Designing a minibinder against Lapidilactobacillus concavus lysozyme

The target is a lysozyme from Lapidilactobacillus concavus, possibly a single domain of the full protein. The site lies mainly along its N-terminal strand, loop and helix, and the binder is a three-helix protein of 66 residues.

Target sequence: MIDISSYQSGLTQANFNKMKALGVQTVIVKLTEGTTYTNPAAAQQIRFAKNAGLSIRVYHYARFNTPALAAAEARYFAKVAKSLGLSSNTMFYADMEEGVTATSDVVSNLRTFFNTLSSAGFSNHGTYTGHGYRYCDQIVNVLGKSRAWIAQYP

Starting binder: RTTREYAELAFELASGGRARPTPEQLERFLAALRKRGFDPSSPDAFFSNQNFFSEELRRDVDAIRR

Predicted structure:
């Protein structure tokens, strides 16, 4: 499974076809960050992944540190996902890495984020974080290890 | 499929799709992967690494391209 963002905006259909040929099954595409940013390459990356026969998941780079921001960011994530025609069973990741999110309320805020996604029609959730994130263990425990993607650095 | 094909894909992804590696660049990239403890001898090792595009790998690729 490979994650991509606007940094990979130079990838072509041939690159996605090579991913499939080499045994990659799933790509995770960045959609949004905060309440205002959308990955400008997301539509193209989703199109190329579909054409290559890859499974698609999406992620949101979280900046929320209150319940209100968590709900607002989830609504924005869902709005962009709907505009891209993503199915209701697509797995939506909360990317929990940004320092402002690391408050004592992080788990409650994250649950607000996921509940808001469910209300918008997207109930298949995952968590994404790294060992350097202050609340890494707590984030993993929200949905459990089977739905967690922990960043690993060699 | 070979270790070289997997490493080529990893290099291309870490470069943002902007470059295919020359053979020399690919060998330097393989050395960087081994130095960081990545074992490129198995296809699963390449695709079991959930954060393959770390800032460190992007810096390695940028340096190799120069």
């Amino acid at each position: 499974m490979i994650d991509i963002s606007s940094y990979q905006s130079g990838l072509t259909q041939a690159n996605f076809n090579k991913m499939k040929a080499l045994g990659v099954q799933t790509v995770i595409v960045k959609l949004t960050e905060g309440t205002t940013y959308t990955n400008p390459a997301a539509a193209q990356q989703i199109r190329f992944a579909k054409n290559a026969g890859l499974s698609i998941r999406v992620y949101h780079y979280a900046r929320f540190n209150t319940p209100a921001l968590a709900a607002a960011e989830a609504r924005y994530f869902a709005k962009v996902a709907k505009s891209l025609g993503l199915s209701s069973n697509t797995m939506f990741y909360a990317d929990m890495e940004e320092g402002v999110t690391a408050t004592s309320d992080v788990v409650s805020n994250l649950r607000t984020f996921f509940n808001t996604l469910s209300s918008a029609g997207f109930s298949n959730h995952g968590t994404y974080t790294g060992h350097g994130y202050r609340y890494c263990d707590q984030i993993v425990n929200v949905l459990g290890k089977s739905r967690a993607w922990i960043a690993q650095y060699p | 499929r070979t270790t070289r094909e997997y490493a080529e894909l990893a290099f291309e992804l870490a470069s943002g799709g902007r470059a295919r590696p020359t053979p020399e660049q690919l060998e330097r990239f393989l050395a960087a992967l081994r130095k960081r403890g990545f074992d490129p001898s198995s296809p699963d090792a390449f695709f079991s690494n959930q954060n393959f595009f770390s800032e460190e790998l992007r810096r390695d690729v940028d340096a190799i391209r120069r």

The target offers nonpolar side chains at I2, L11, M19, L22 and V24, a positive charge at K18, and exposed backbone in the loop from Y7 to G10, with Q152 nearby at the C-terminal end. The binder approaches with its first helix, the following loop and its third helix. All structures and binding effects here are computed estimates that only experiments could confirm.

The first variant, Y6→L/F52→R, scores far above the starting design. Leucine in the first helix keeps the tyrosine's contact with target L22. In the third helix, F52 has no steady partner, whereas arginine hydrogen-bonds to the backbone of target Q152 and lies against Q152 and Y153. Binder E12 also gains a hydrogen bond to target N15. The arginine's reach and polar tip plausibly help, though the two substitutions cannot be separated. Both carry forward in the new running best.

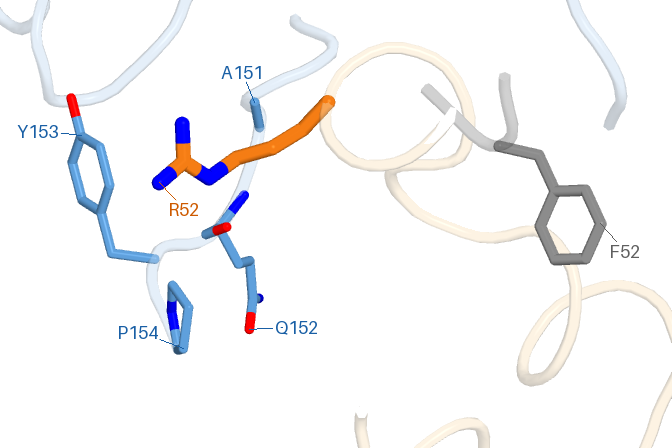
F52→R near target A151, Q152, Y153 and P154, with the old binder laid onto the new pose, the old side chain gray, the new one orange and target residues blue. Only one of the repeated predictions is pictured each time, with dashes for its possible hydrogen bonds; the discussion ignores those that don't recur across predictions.

L6→P/E12→D/L13→I/F53→I is expected to reduce affinity. Binder P6 still meets target L22, but proline tends to disrupt a helix. The shorter D12 keeps the hydrogen bond to target N15 and loses the salt bridge to K18, as does binder E8. I13 trades target L11 for M19, while position 53 has no steady contact before or after. Lost charge pairing and a disturbed first helix could both contribute.

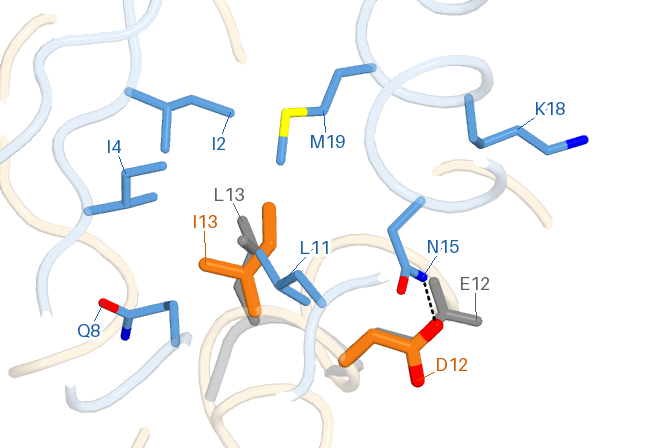
L13→I and E12→D with target I2, I4, Q8, L11, N15, K18 and M19.

With E8→V/P43→S/D44→F/R52→I, the design falls far below the running best. No reliable binding arrangement emerges, so only the old contacts can guide us. The variant removes E8's salt bridge to target K18 and the side chains that hydrogen-bond to the backbone of target M1 and Q152, while also replacing the proline against target G23. Turning three polar partners nonpolar at once may be too much.

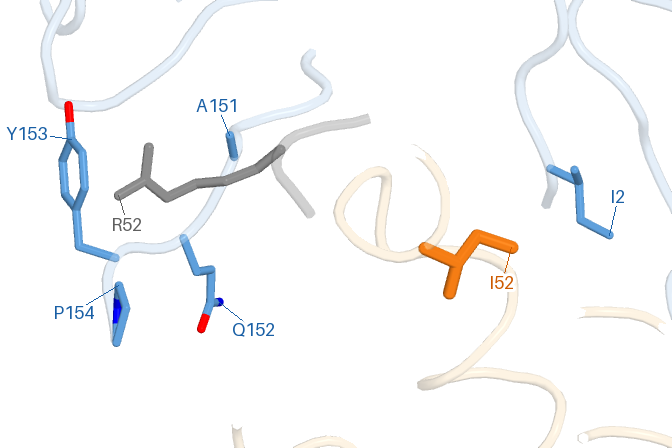
R52→I near target I2 and A151 to P154, with the variant laid onto the earlier design's pose.

On its own, L9→F scores below the running best. The leucine sits against K18, M19 and L22 on the target helix, and phenylalanine adds N15 to these. Elsewhere, however, binder E5 leaves target L22, and binder A14 and R18 lose their hydrogen bonds to target Y7. The larger ring seems to shift the binder at its neighbors' expense.

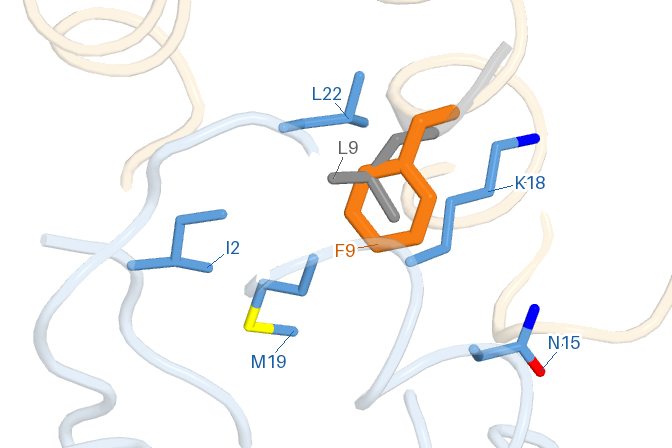
L9→F with target I2, N15, K18, M19 and L22.

N49→Q leaves predicted affinity essentially unchanged. Neither amide has a steady contact with the target, and binder R52 loses its contact with target Y153 at no evident cost. The running best keeps N49.

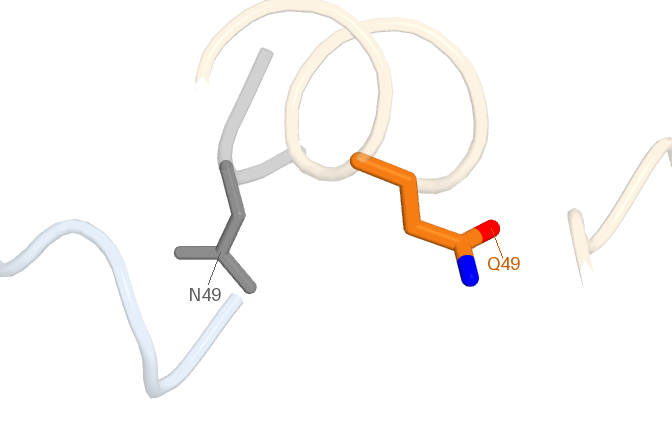
N49→Q, with the old binder laid onto the new pose and no target residue close enough to draw.

The variant L9→V/L13→F/F47→Y/R52→N is expected to reduce affinity sharply, and the model cannot place it with confidence. In the running best, L9 lies on the target helix, L13 on target I2 and L11, and F47 on target I2 and V24. Shrinking one, enlarging another and adding a hydroxyl to the third probably spoils this nonpolar fit. Asparagine also lacks R52's reach toward target Q152, so no single cause stands out.

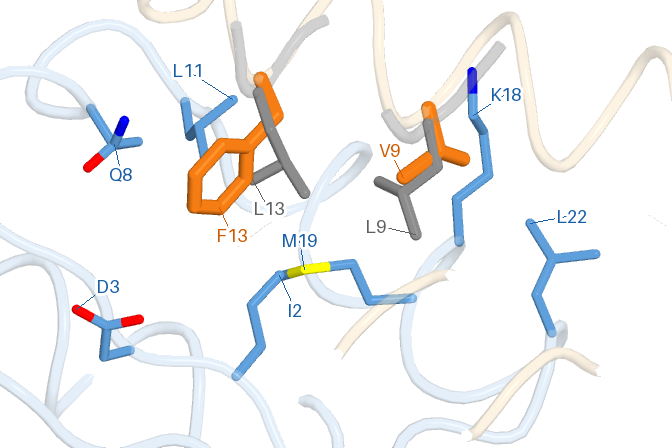
L13→F and L9→V with target I2, D3, Q8, L11, K18, M19 and L22.

E12→I is expected to enhance affinity. The glutamate hydrogen-bonds to target N15 and pairs with K18, whereas isoleucine only grazes L11 and N15. Meanwhile, binder E5 takes over from E8 as a salt-bridge partner for target K18. One reading is that the lysine needs only one well-placed acid, and that a nonpolar residue at the edge of the patch costs less to shield from water. I12 joins the running best.

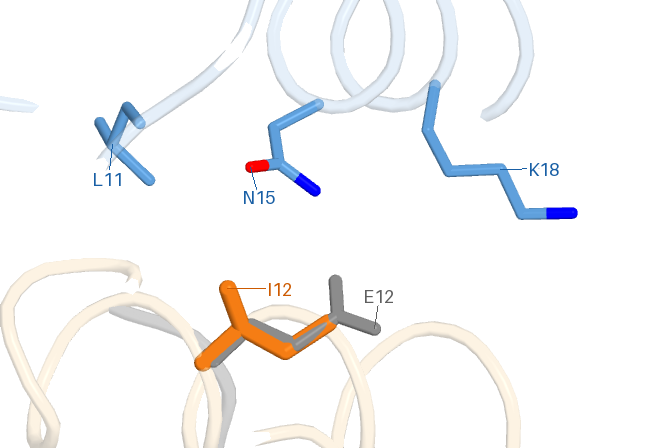
E12→I with target L11, N15 and K18.

Next, I12→L/R20→S/K35→R/P43→A scores below that design. Leucine rests more fully on target L11 and N15, and A43 adds target V24 to the proline's contact with G23. Positions 20 and 35 have no steady partner in either form. Binder N51 loses target D3 and R52 loses target Y153, but the latter loss was harmless with N49→Q, and the contacts do not clearly explain the decline.

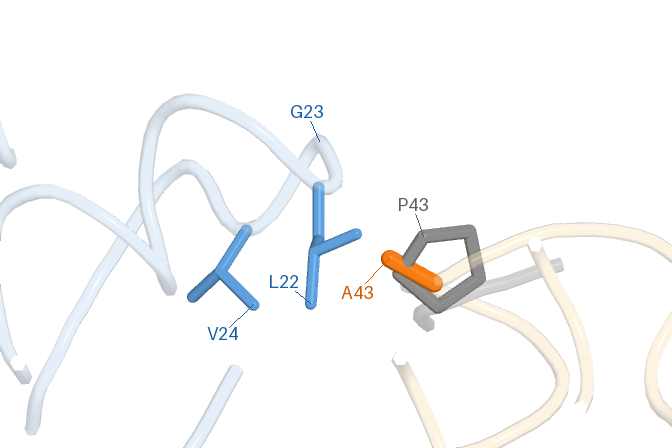
P43→A with target L22, G23 and V24.

A drop in affinity is expected for L13→I/F47→Q. Isoleucine keeps the backbone hydrogen bond to target Q8 but gives up I2 and L11 for M19. Glutamine stays against target I2 and V24 and adds a hydrogen bond to the M1 backbone, while binder F46 picks up I2. These gains apparently do not make up for a differently branched side chain at 13 and a polar one at 47, though either could be the main cost.

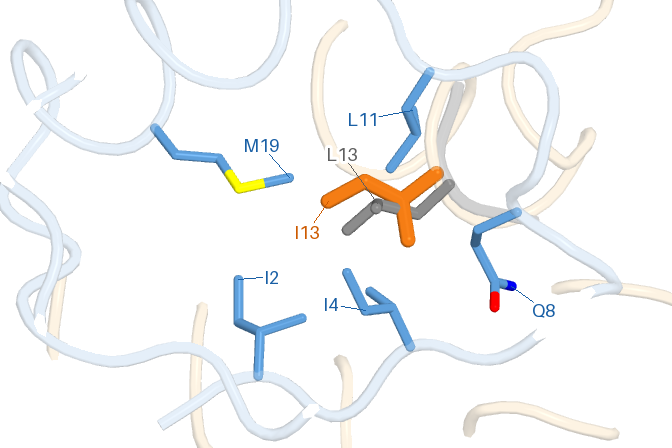
L13→I with target I2, I4, Q8, L11 and M19.

S15→A/P43→A/E55→R/D62→A scores above the running best. The contacts do not show why: alanine meets target G23 just as proline does, and the other three positions have no steady partner. Alanine's preference for helices or the removal of two negative charges might help. P43→A also appears in an earlier, lower-scoring variant, so it cannot be credited alone. All four substitutions carry forward.

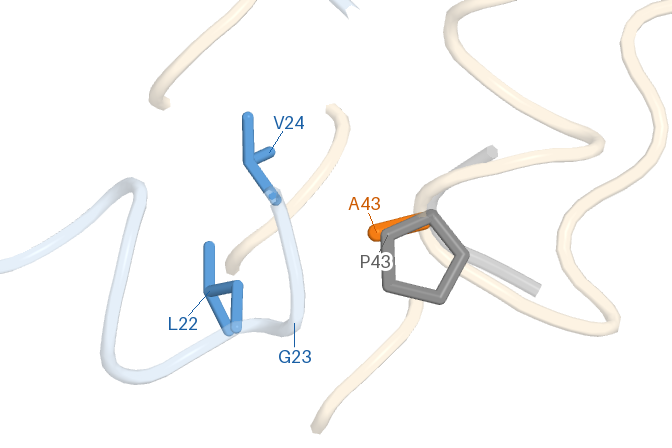
P43→A beside target L22, G23 and V24.

For A43→L/Q50→F, the expectation is a large reduction in affinity. Leucine reaches target V24 as well as G23, but binder F47 loses its own contact with V24, suggesting that the larger residue crowds it out. Position 50 has no steady target contact as either residue, so the phenylalanine may simply add exposed nonpolar surface.

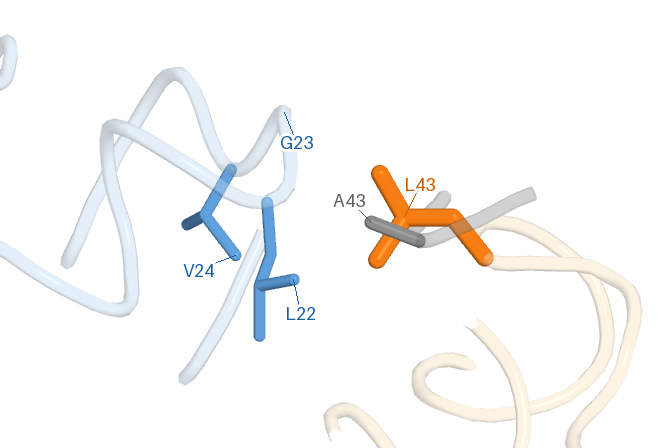
A43→L with target L22, G23 and V24.

The single substitution T3→A scores below the running best. Neither residue touches the target steadily, so the interface offers no explanation. An effect on the start of the binder's first helix is possible.

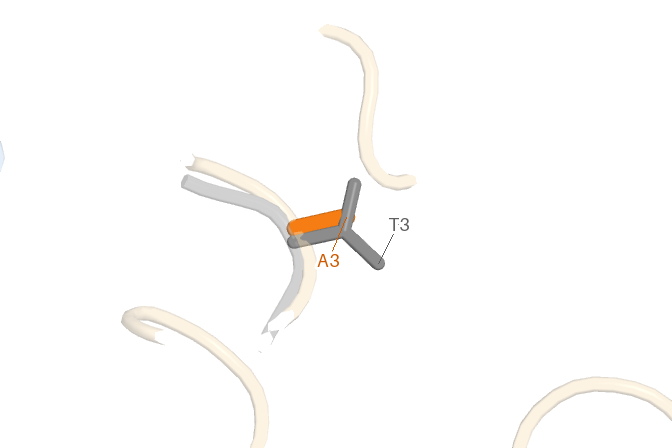
T3→A, with no target residue close enough to draw.

E5→A/I12→E/E24→D/R58→Q lands far below the running best. Alanine keeps the contact with target L22 but cannot pair with K18. That role returns to binder E8 and the restored E12, which also hydrogen-bonds to target N15. Q58 still meets target Y7, and position 24 has no steady partner. The result agrees with the earlier preference for isoleucine at 12 and suggests that extra salt bridges are not enough, although the other substitutions may share the cost.

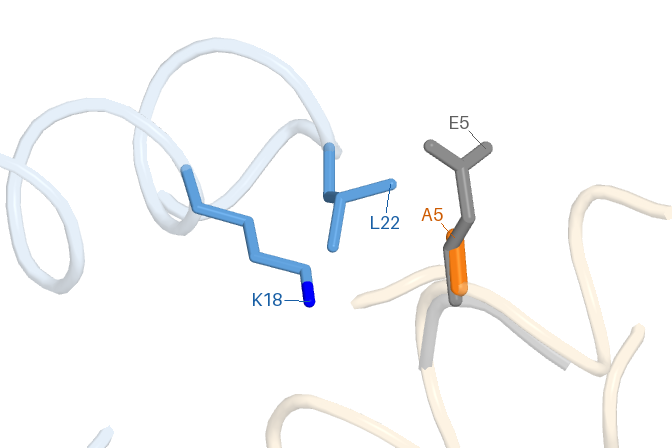
E5→A with target K18 and L22.

L6→R/A43→R/Q50→F/R52→L is expected to reduce affinity greatly. R6 remains on target L22 but brings a charge to a nonpolar contact, and R43 only brushes target L22 and G23. Where R52 lies against target Q152, leucine makes just glancing contact with I150 to Q152. F50 again finds no steady partner. Several positions thus seem poorly matched to their surroundings.

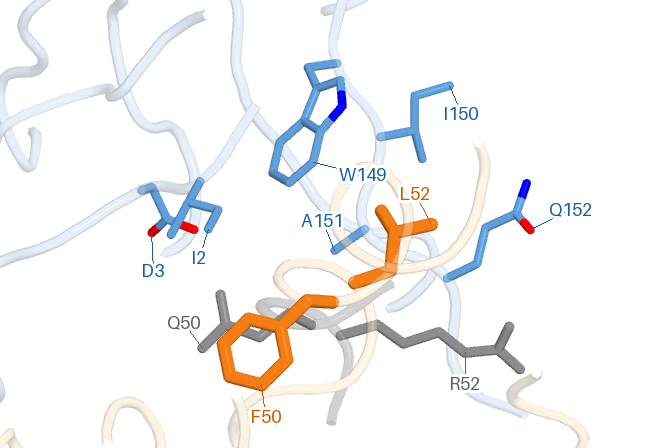
R52→L and Q50→F with target I2, D3 and W149 to Q152.

The combination E5→W/L6→V/N51→I/R58→L also scores far below the running best, with no dependable model of the complex. Tryptophan cannot supply E5's salt bridge to target K18, and valine shortens the side chain that meets target L22. The variant also replaces N51, which skims target D3, and R58, which rests on target Y7. Any of these could contribute.

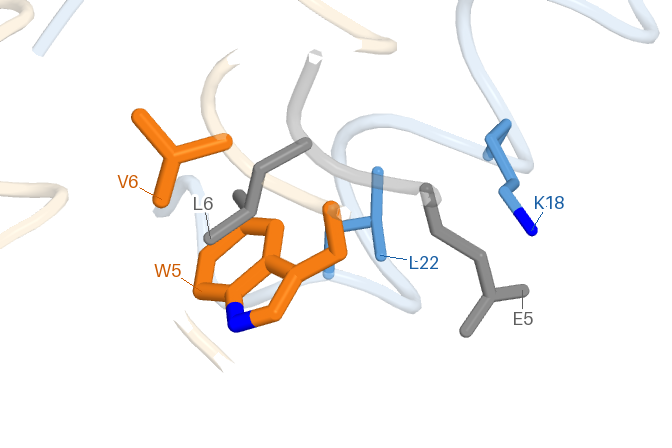
E5→W and L6→V with target K18 and L22.

A steep loss of affinity is expected from G16→W alone. The glycine, in the loop after the binder's first helix, forms a backbone-to-backbone hydrogen bond with target G10, and with tryptophan the binder has no well-defined placement. Glycine permits a close approach and backbone angles that other residues disfavor, so the bulky ring probably blocks the approach or distorts the turn.

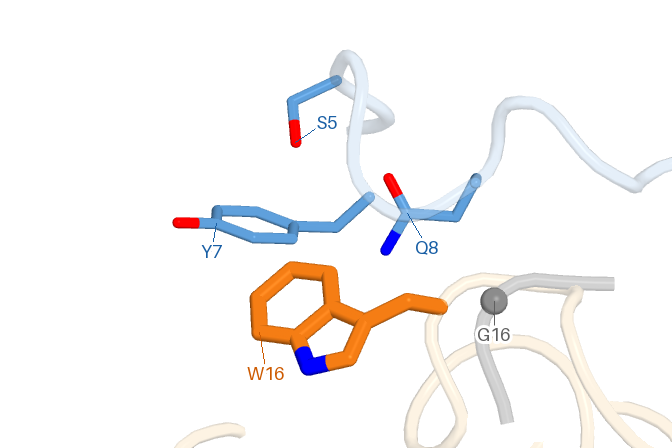
G16→W with target S5, Y7 and Q8.

Tried on the current running best, L9→F again scores lower. Leucine contacts target M19 and L22, and phenylalanine extends this to N15 and K18, but binder E5 once more loses target L22. The same trade in two backgrounds suggests that leucine is the better size here.

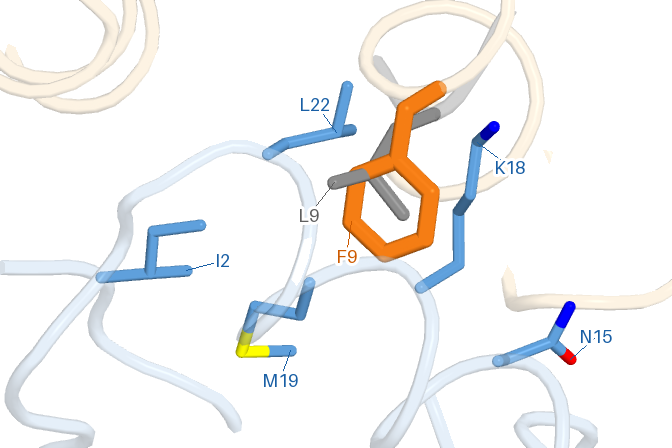
L9→F among target I2, N15, K18, M19 and L22.

The best design overall carries Y6→L/E12→I/S15→A/P43→A/F52→R/E55→R/D62→A. It scores far above the start, and its interface is predicted with confidence.

Final binder: RTTRELAELAFILAAGGRARPTPEQLERFLAALRKRGFDPSSADAFFSNQNRFSRELRRDVAAIRR

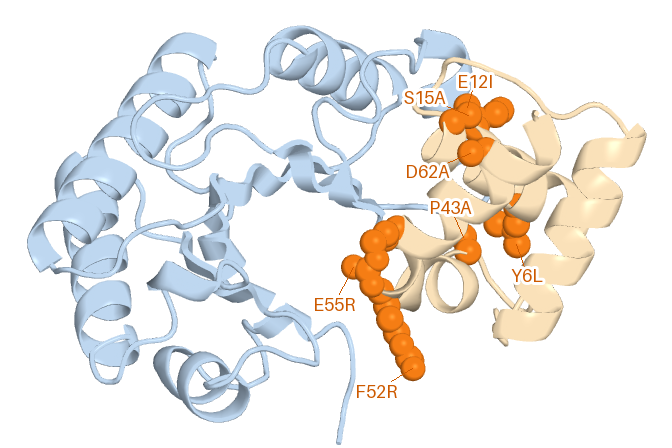
The final complex, with the target pale blue, the binder pale orange and side chains that differ from the start as orange spheres.

The predictions favor a closely fitted nonpolar core: binder L6 on target L22, L9 on M19 and L22, L13 on I2 and L11, and F47 on I2 and V24. Along the target loop, they favor glycine at binder position 16 for the backbone bond to G10, flanked by hydrogen bonds from the L13 backbone to target Q8 and from binder R18 to target S9. At the rim, the preferred design has isoleucine at 12, an acid at 5 for target K18, a small residue at 43 against target G23, and arginines at 52 and 58 against target Q152 and Y7.

The clearest things to avoid, each tested alone, are a bulky residue at 16, phenylalanine at 9, glutamate in place of isoleucine at 12, and alanine at 3. Isoleucine at 13, large residues at 43, phenylalanine at 50 and replacements for R52 look unfavorable too, but only in combination with other substitutions. Added contacts are a poor guide on this surface, where the predictions favor side chains that fit without displacing their neighbors.